The binder covers a patch of a bacterial toxin made of several strands, part of a helix, neighbouring loops and the amino terminus. This surface mixes nonpolar side chains with charged ones and with accessible backbone. The binder is a nanobody of 125 residues. All structures and outcomes here come from computation, and none from measurement.

Target sequence: MKPFHWNPTKNQQLITQRGLSFDEIVQAIAQGQLLDVIEHPNTEQYSHQKIFIVKIKDYVYLVPFVENESEIFLKTIIPSRKMKKKYLGG

Starting nanobody: QVQLVESGGGSVQAGGSLRLSCAASGKLSSIYLLGWFRQAPGKEREGVAALDTLGGNTYYADSVKGRFTVSLDNAKNTVYLQMNSLKPEDTALYYCAAGPYSPIKRFSSERYAYWGQGTQVTVSA

Co-folded model of the target and the binder:
């Protein structure tokens, strides 16, 4: 498995603002809570970015990332009511 | 372009073990699902094991659970299928396959973009 990395300052902001960290995303993926991997919908501005669709508890999060041969770099964590409805039904 | 090369097939008596290897090369950065399939003569190809490369989760067909183990060596880009307690009904041509992430139908062959040539496993009674 490729290692996951992220900006430590961004991780702290996510912890402070939402009580959620990239560490928790990685744990959820390892526990089989990865629902999908999709291309970034804004391909012109964010080409080569993909998005993990991750379930944590009863909610769904979008985690944009970039990937090279050596690593996966997580960009941010976005809660999504739309994706919760799409993947969990409601 | 991804190339997959299986090895490790052969003949063994029932109750024996074999380990299949699948060496992967080429452009691997968007390969998130690795699978093992098999096809016996006159039968449809069926999935037996799968591994996601993101979380390391493994999945098995009911007919092989507890007997087969799929694993990945990232340093060698090699997928293994450890087959224990082999039965005559495990006799088949075994294929390694690779593809994008698919949370549904991990054992559907159409979800996999790349395939190896196959390696024969023969289990005699």

Residues are numbered sequentially along each chain, without an antibody numbering scheme. In the starting model, the binder's CDR1 loop hydrogen-bonds to the target's Lys50 and Glu67 through Ser30 and Tyr32. In CDR2, Leu54 rests against the target's Leu34 and Phe52, and Asn57 bonds to the backbone of its Ile29. Framework residue Asn74 meets the target's Met1, and Tyr101 of CDR3 lies across its Leu34, Asp36 and Val37.

Every change is made in the binder. Each variant is built on and compared with the baseline, the best design so far.

## Variant 1: Y101I

With Y101I in place, predicted binding falls. The original tyrosine covers the target's Leu34, Asp36 and Val37 and hydrogen-bonds to the Leu34 backbone. With isoleucine the model finds no reliable binding arrangement, so the new contacts are unknown. A short, branched side chain probably cannot cover this stretch as a flat ring does. Tyr101 stays.

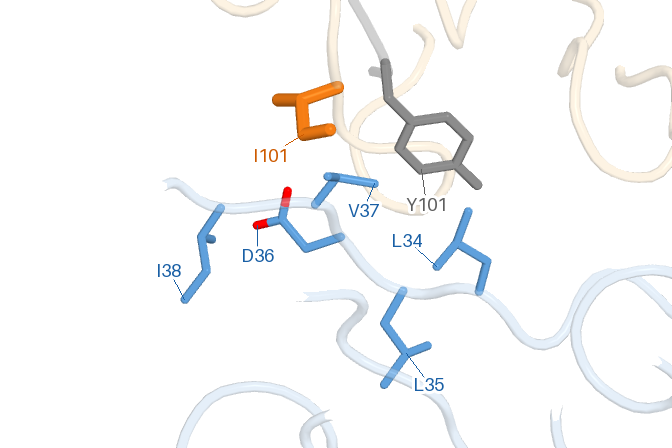
Y101I beside the target's Leu34 to Ile38, with the old side chain gray, the new one orange and target residues blue. Each close-up shows one of several predicted models, with close polar atoms joined by dashes; the discussion ignores those that don't recur across predictions.

## Variant 2: Y101L

Y101L leaves the binder's predicted hold on the target much looser than the baseline's. Again the complex cannot be modelled with confidence. Leucine branches farther from the backbone than isoleucine, but it too lacks tyrosine's ring and hydroxyl. Nonpolar character alone seems insufficient here, and the change is dropped.

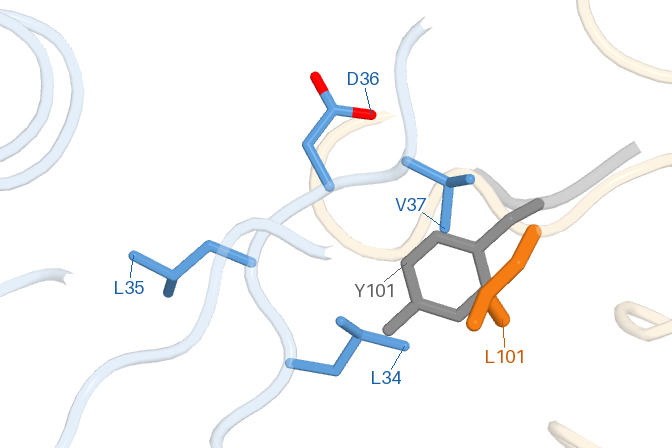
Y101L with the target's Leu34, Leu35, Asp36 and Val37.

## Variant 3: S29G

The S29G variant is predicted to bind about as well as the baseline. Ser29 of CDR1 only grazes the target's Lys2 and Glu67, and glycine is similarly marginal beside Lys50 and Glu67. The serine side chain appears to contribute little. With no gain, the baseline keeps it.

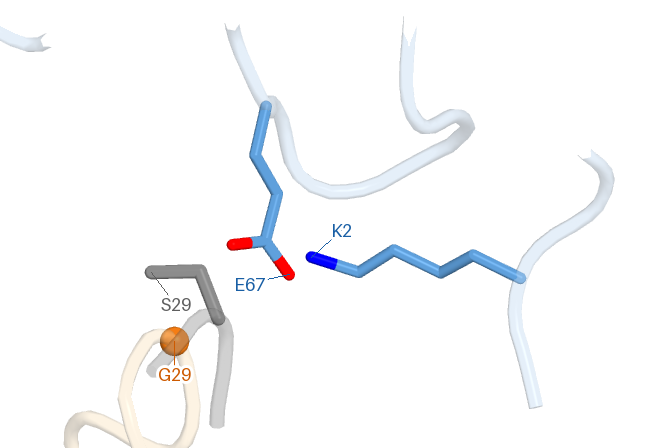
S29G near the target's Lys2 and Glu67.

## Variant 4: L54Y

With L54Y, computed binding drops sharply. Leu54 of CDR2 sits against the target's Leu34 and Phe52, a nonpolar surface well matched to leucine. The tyrosine variant has no dependable placement on the target. Its ring may be too large for the space, or its hydroxyl may lack a partner there. Leu54 is retained.

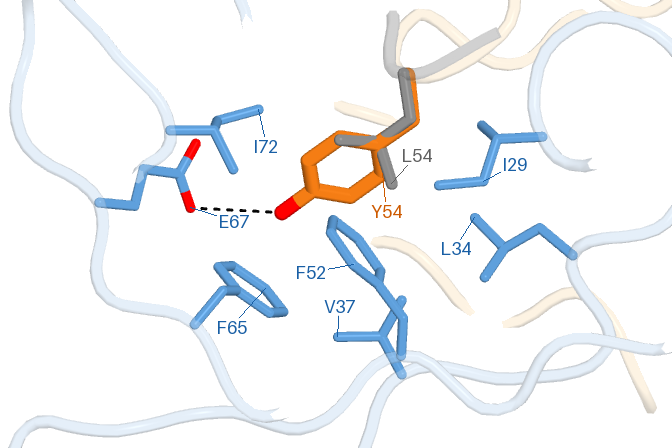
L54Y among target residues including Ile29, Leu34, Val37 and Phe52.

## Variant 5: Y101F

Y101F tightens the predicted hold on the target. Phenylalanine keeps tyrosine's contacts with the target's Leu34, Asp36 and Val37, but has no hydroxyl and makes no hydrogen bond to the Leu34 backbone. Taken with the isoleucine and leucine variants, this suggests that the aromatic ring is what matters. A hydroxyl must shed water to enter an interface, and its bond may not repay that cost here. Y101F joins the baseline.

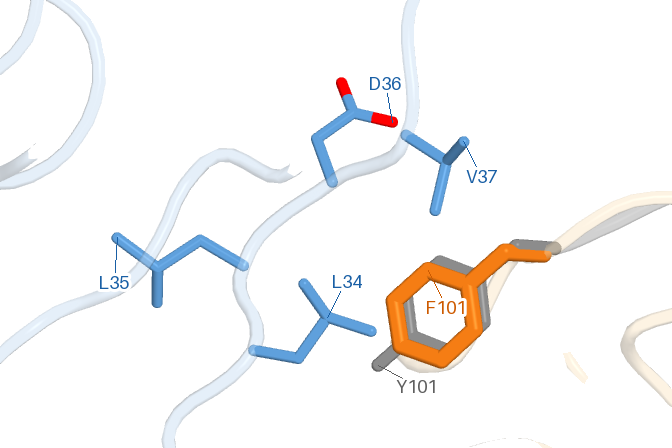
Y101F alongside the target's Leu34 to Val37.

## Variant 6: G56P

As a variant of the new baseline, G56P is a weaker binder in the prediction. Both glycine and proline at this CDR2 position merely brush the target's Met1. The loss appears elsewhere: the binder's Asn74 gives up both its packing against Met1 and its hydrogen bond to that residue's backbone. Proline restricts the backbone far more than glycine does, and may shift how the binder sits. Gly56 stays.

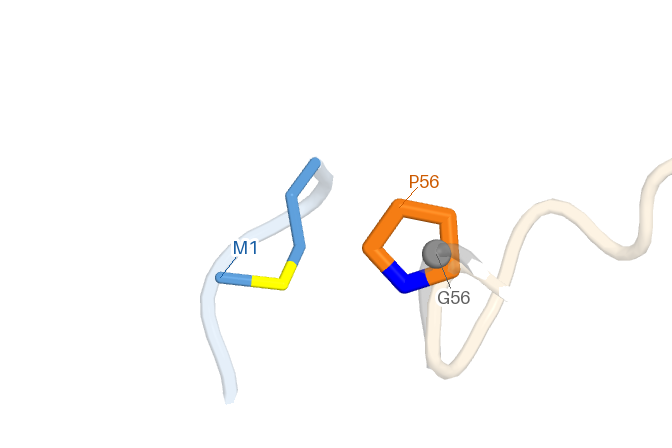
G56P next to the target's Met1.

## Variant 7: S30K

With S30K in place, predicted binding falls steeply. Ser30 of CDR1 hydrogen-bonds to the target's Lys50, whereas the lysine variant yields no trustworthy model of the complex. The likely problem is charge: the change removes a hydrogen-bond acceptor and brings a positive side chain toward another one. The baseline keeps Ser30.

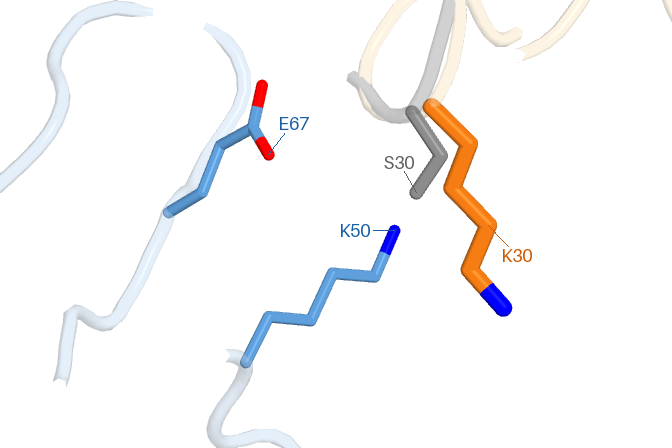
S30K with the target's Lys50 and Glu67.

## Variant 8: N57R and F101Y

Together, N57R and F101Y loosen the modelled hold considerably. In CDR2, Asn57 bonds to the backbone of the target's Ile29, while arginine loses that bond and lies against Gln31 and Gly32. Tyrosine at 101 recovers its bond to the target's Leu34 backbone and keeps the same packing partners.

F101Y reverses an earlier gain, so it probably accounts for some of the loss. Arginine may add to it, but this pair does not isolate its effect. Neither change is kept.

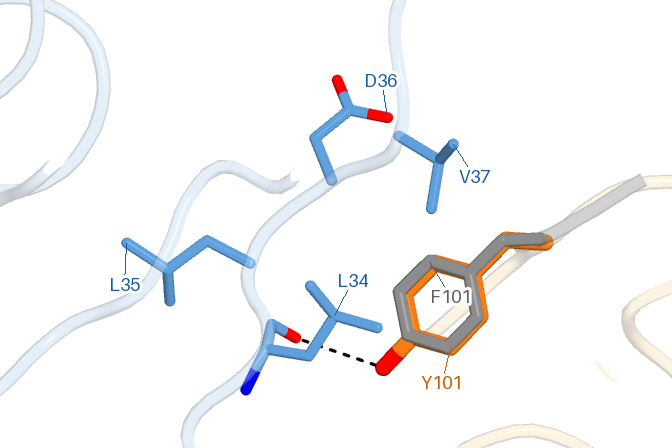
F101Y with the target's Leu34, Leu35, Asp36 and Val37.

## Variant 9: P103L

The P103L variant is predicted to be a stronger binder than the baseline. Pro103 of CDR3 makes only faint contact with the target's Leu34 and Leu35. Leucine reaches farther and settles against Leu35, and this pairing of nonpolar side chains plausibly explains the gain. It comes even though the binder's Asn74 stops packing against the target's Met1. The baseline now carries Y101F and P103L.

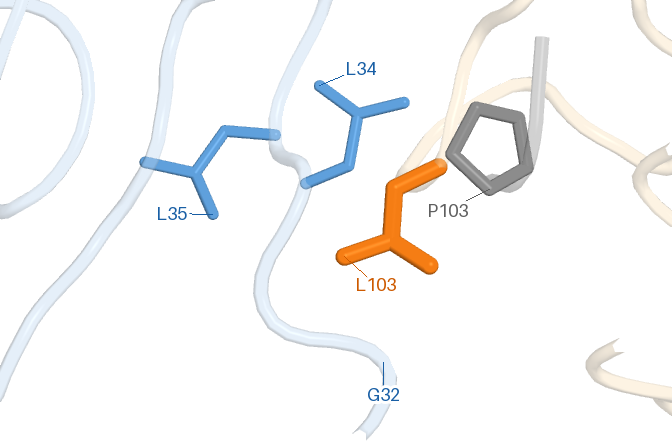
P103L near the target's Gly32, Leu34 and Leu35.

## Variant 10: L54F and G56D

With L54F and G56D in place, computed binding falls a long way. In the baseline, Leu54 contacts the target's Leu34 and Phe52, and Gly56 skims its Met1. The double variant cannot be placed reliably.

Phenylalanine may crowd the site, as tyrosine may have done, and aspartate adds a charge while reducing the loop's flexibility. Either or both could be responsible, and both are discarded.

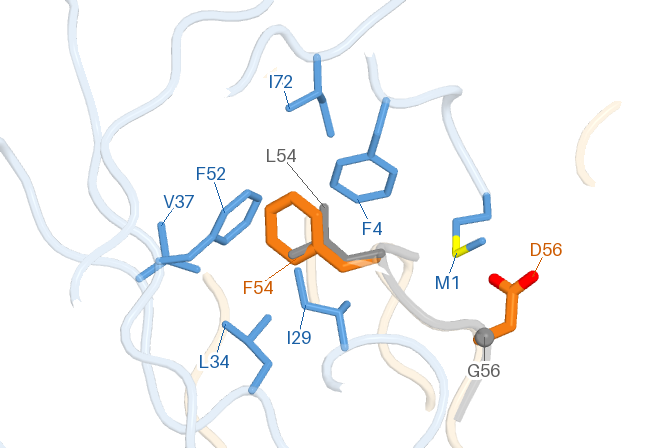
L54F and G56D with target residues including Met1, Phe4, Leu34 and Phe52.

## Variant 11: Y59R

Y59R leaves the predicted hold far looser. Tyr59 of CDR2 has only a glancing contact with the target's Gly32, and arginine keeps no consistent contact with the target. The binder's Asn57, which in this baseline also bonds to the Gly32 backbone, loses that bond. Tyrosine may therefore help position its neighbour, although the contacts do not fully explain so large a loss. Tyr59 remains.

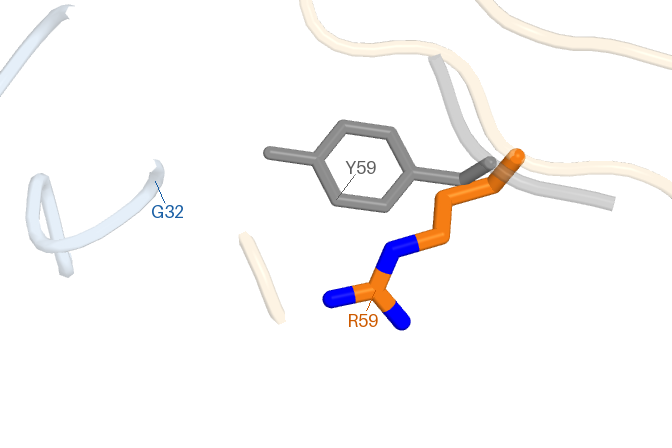
Y59R and the target's Gly32.

## Variant 12: G55N

G55N makes a much weaker binder than the baseline, according to the prediction. Gly55 of CDR2 lies just within reach of the target's Met1, Ile29 and Ala30, all of which have nonpolar side chains. With asparagine, the arrangement of the complex becomes uncertain. A polar amide may be poorly suited to these surroundings, which offer it few hydrogen-bond partners. The change is dropped.

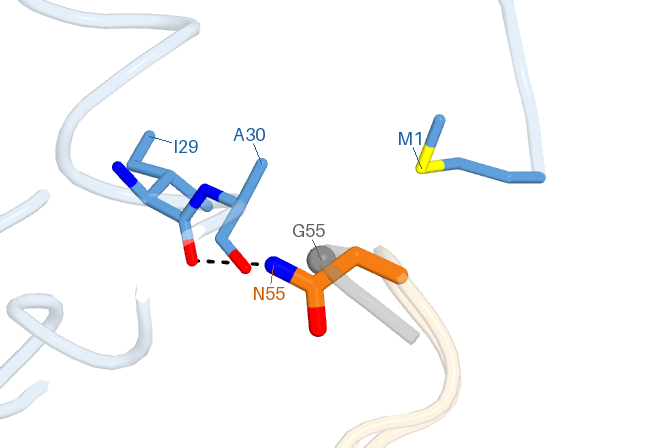
G55N beside the target's Met1, Ile29 and Ala30.

## Variant 13: S30Y

With S30Y in place, predicted binding stays about level. Serine's hydrogen bond to the target's Lys50 gives way to a broader set of contacts. Tyrosine lies against Lys50, Phe65 and Glu67, bonds to the backbones of His48 and Glu67, and bonds to Glu67 through its own backbone too. The binder's Tyr32 also gains contact with the target's Phe65, and its Asn74 packs against Met1 again.

In CDR3, however, Phe101 and Leu103 both lose their packing against the target's Leu35. The gains in one region may be cancelled by the losses in another. Position 30 evidently has room for a large side chain, which supports charge as the trouble with lysine. Ser30 stays.

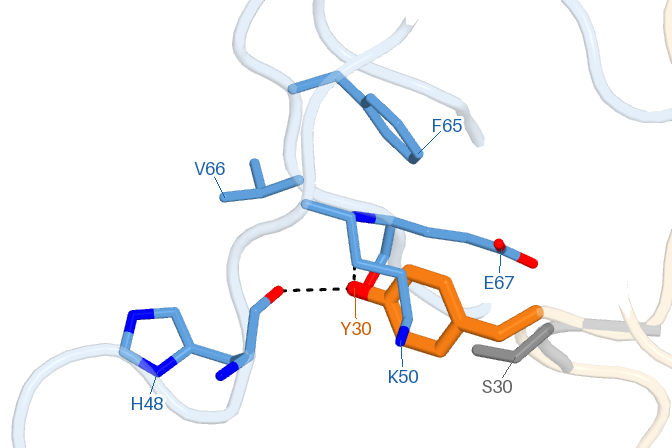
S30Y with the target's His48, Lys50, Phe65 and Glu67.

## Variant 14: N57L

N57L loosens the binder's modelled hold relative to the baseline. Asn57 hydrogen-bonds to the backbones of the target's Ile29 and Gly32. Leucine cannot make these bonds and instead leans on Ala30, apparently too little to compensate. Arginine also lost the Ile29 bond, so a short polar side chain seems best suited to this stretch of backbone. Asn57 is retained.

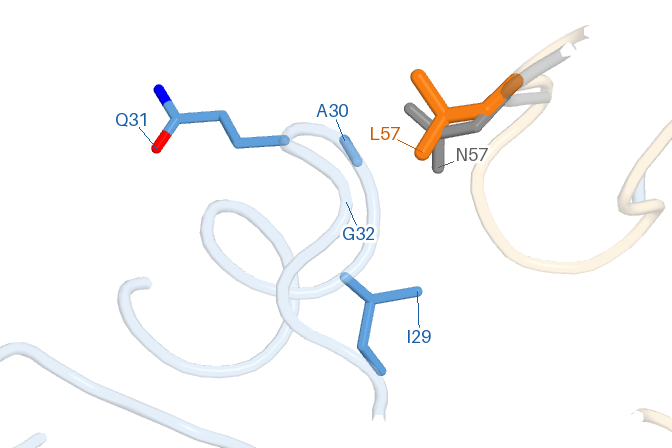
N57L alongside the target's Ile29 to Gly32.

## Variant 15: T53Q

The T53Q variant is predicted to bind more weakly than the baseline. At this CDR2 position, threonine and glutamine alike have only slight contact with the target's Met1. Elsewhere, Arg111 of the binder's CDR3 gains a salt bridge with the target's Asp36. These contacts do not explain the decline, and they show that a new salt bridge need not mean a better design. Thr53 stays.

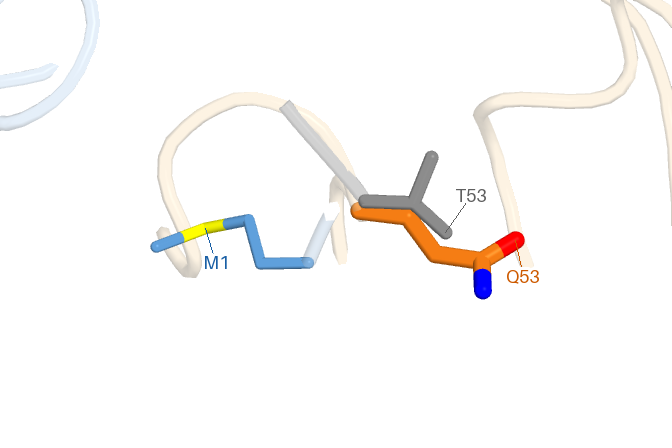
T53Q near the target's Met1.

## Variant 16: G55V and I104S

With G55V and I104S in place, predicted binding rises. Where Gly55 scarcely reached the target, valine nestles against its Phe4, Ile29 and Ala30. Position 104 in CDR3 has no stable target contact as either isoleucine or serine.

Other contacts shift too. The binder's Tyr32 now packs against the target's Lys50, Leu103 forms a backbone-to-backbone hydrogen bond with Leu35, and Arg111 forms a salt bridge with Asp36. Meanwhile, the binder's Leu54 loses contact with the target's Leu34, and Asn57 loses its bond to Gly32.

Valine plausibly suits a nonpolar patch that asparagine does not. Serine could nevertheless act indirectly through the shape of CDR3, so the gain belongs to the pair. Both changes are carried forward.

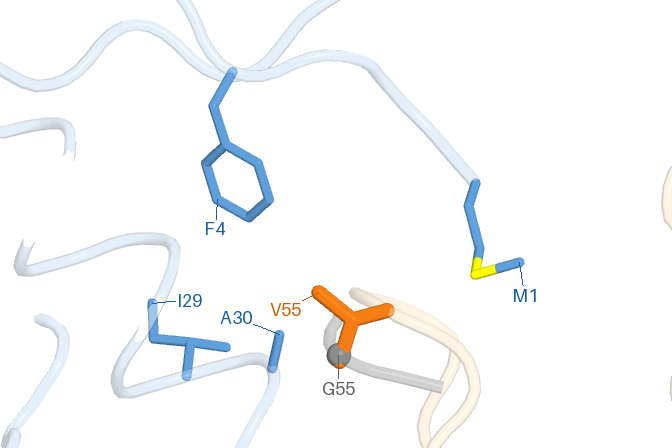
G55V with the target's Met1, Phe4, Ile29 and Ala30.

## The final design

The best design carries G55V, Y101F, P103L and I104S. It is predicted to bind far better than the starting nanobody, with moderate confidence in the modelled interface.

Final nanobody: QVQLVESGGGSVQAGGSLRLSCAASGKLSSIYLLGWFRQAPGKEREGVAALDTLVGNTYYADSVKGRFTVSLDNAKNTVYLQMNSLKPEDTALYYCAAGPFSLSKRFSSERYAYWGQGTQVTVSA

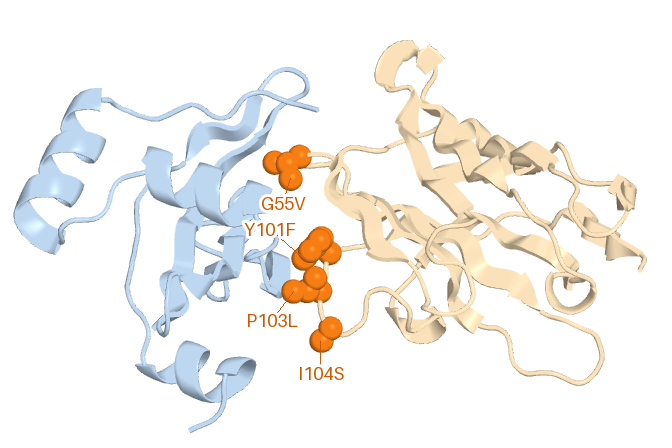
The whole final complex, with the target pale blue, the binder pale orange and side chains that differ from the start as orange spheres.

## What the predictions favor

Along the target's Leu34 to Val37, the predictions favor an aromatic ring at binder position 101, preferably phenylalanine, and leucine at 103 against Leu35. In the final model, both residues also bond to the target backbone to backbone, and Arg111 pairs with Asp36.

In CDR2, they favor compact nonpolar side chains: leucine at 54 against the target's Phe52 and, with the support of a paired change only, valine at 55 against Phe4, Ile29 and Ala30. Asparagine at 57 suits the target's Ile29 backbone, while Asn74 bonds to that of Met1. Thr53, Gly56 and Tyr59 are worth preserving despite their sparse contacts.

Near the target's Lys50 and Glu67, the models favor uncharged hydrogen-bonding side chains: serine or tyrosine at binder position 30, alongside Tyr32. The choices to avoid are lysine at 30, bulky rings at 54, asparagine at 55, proline at 56, leucine at 57, arginine at 59 and branched aliphatic side chains at 101.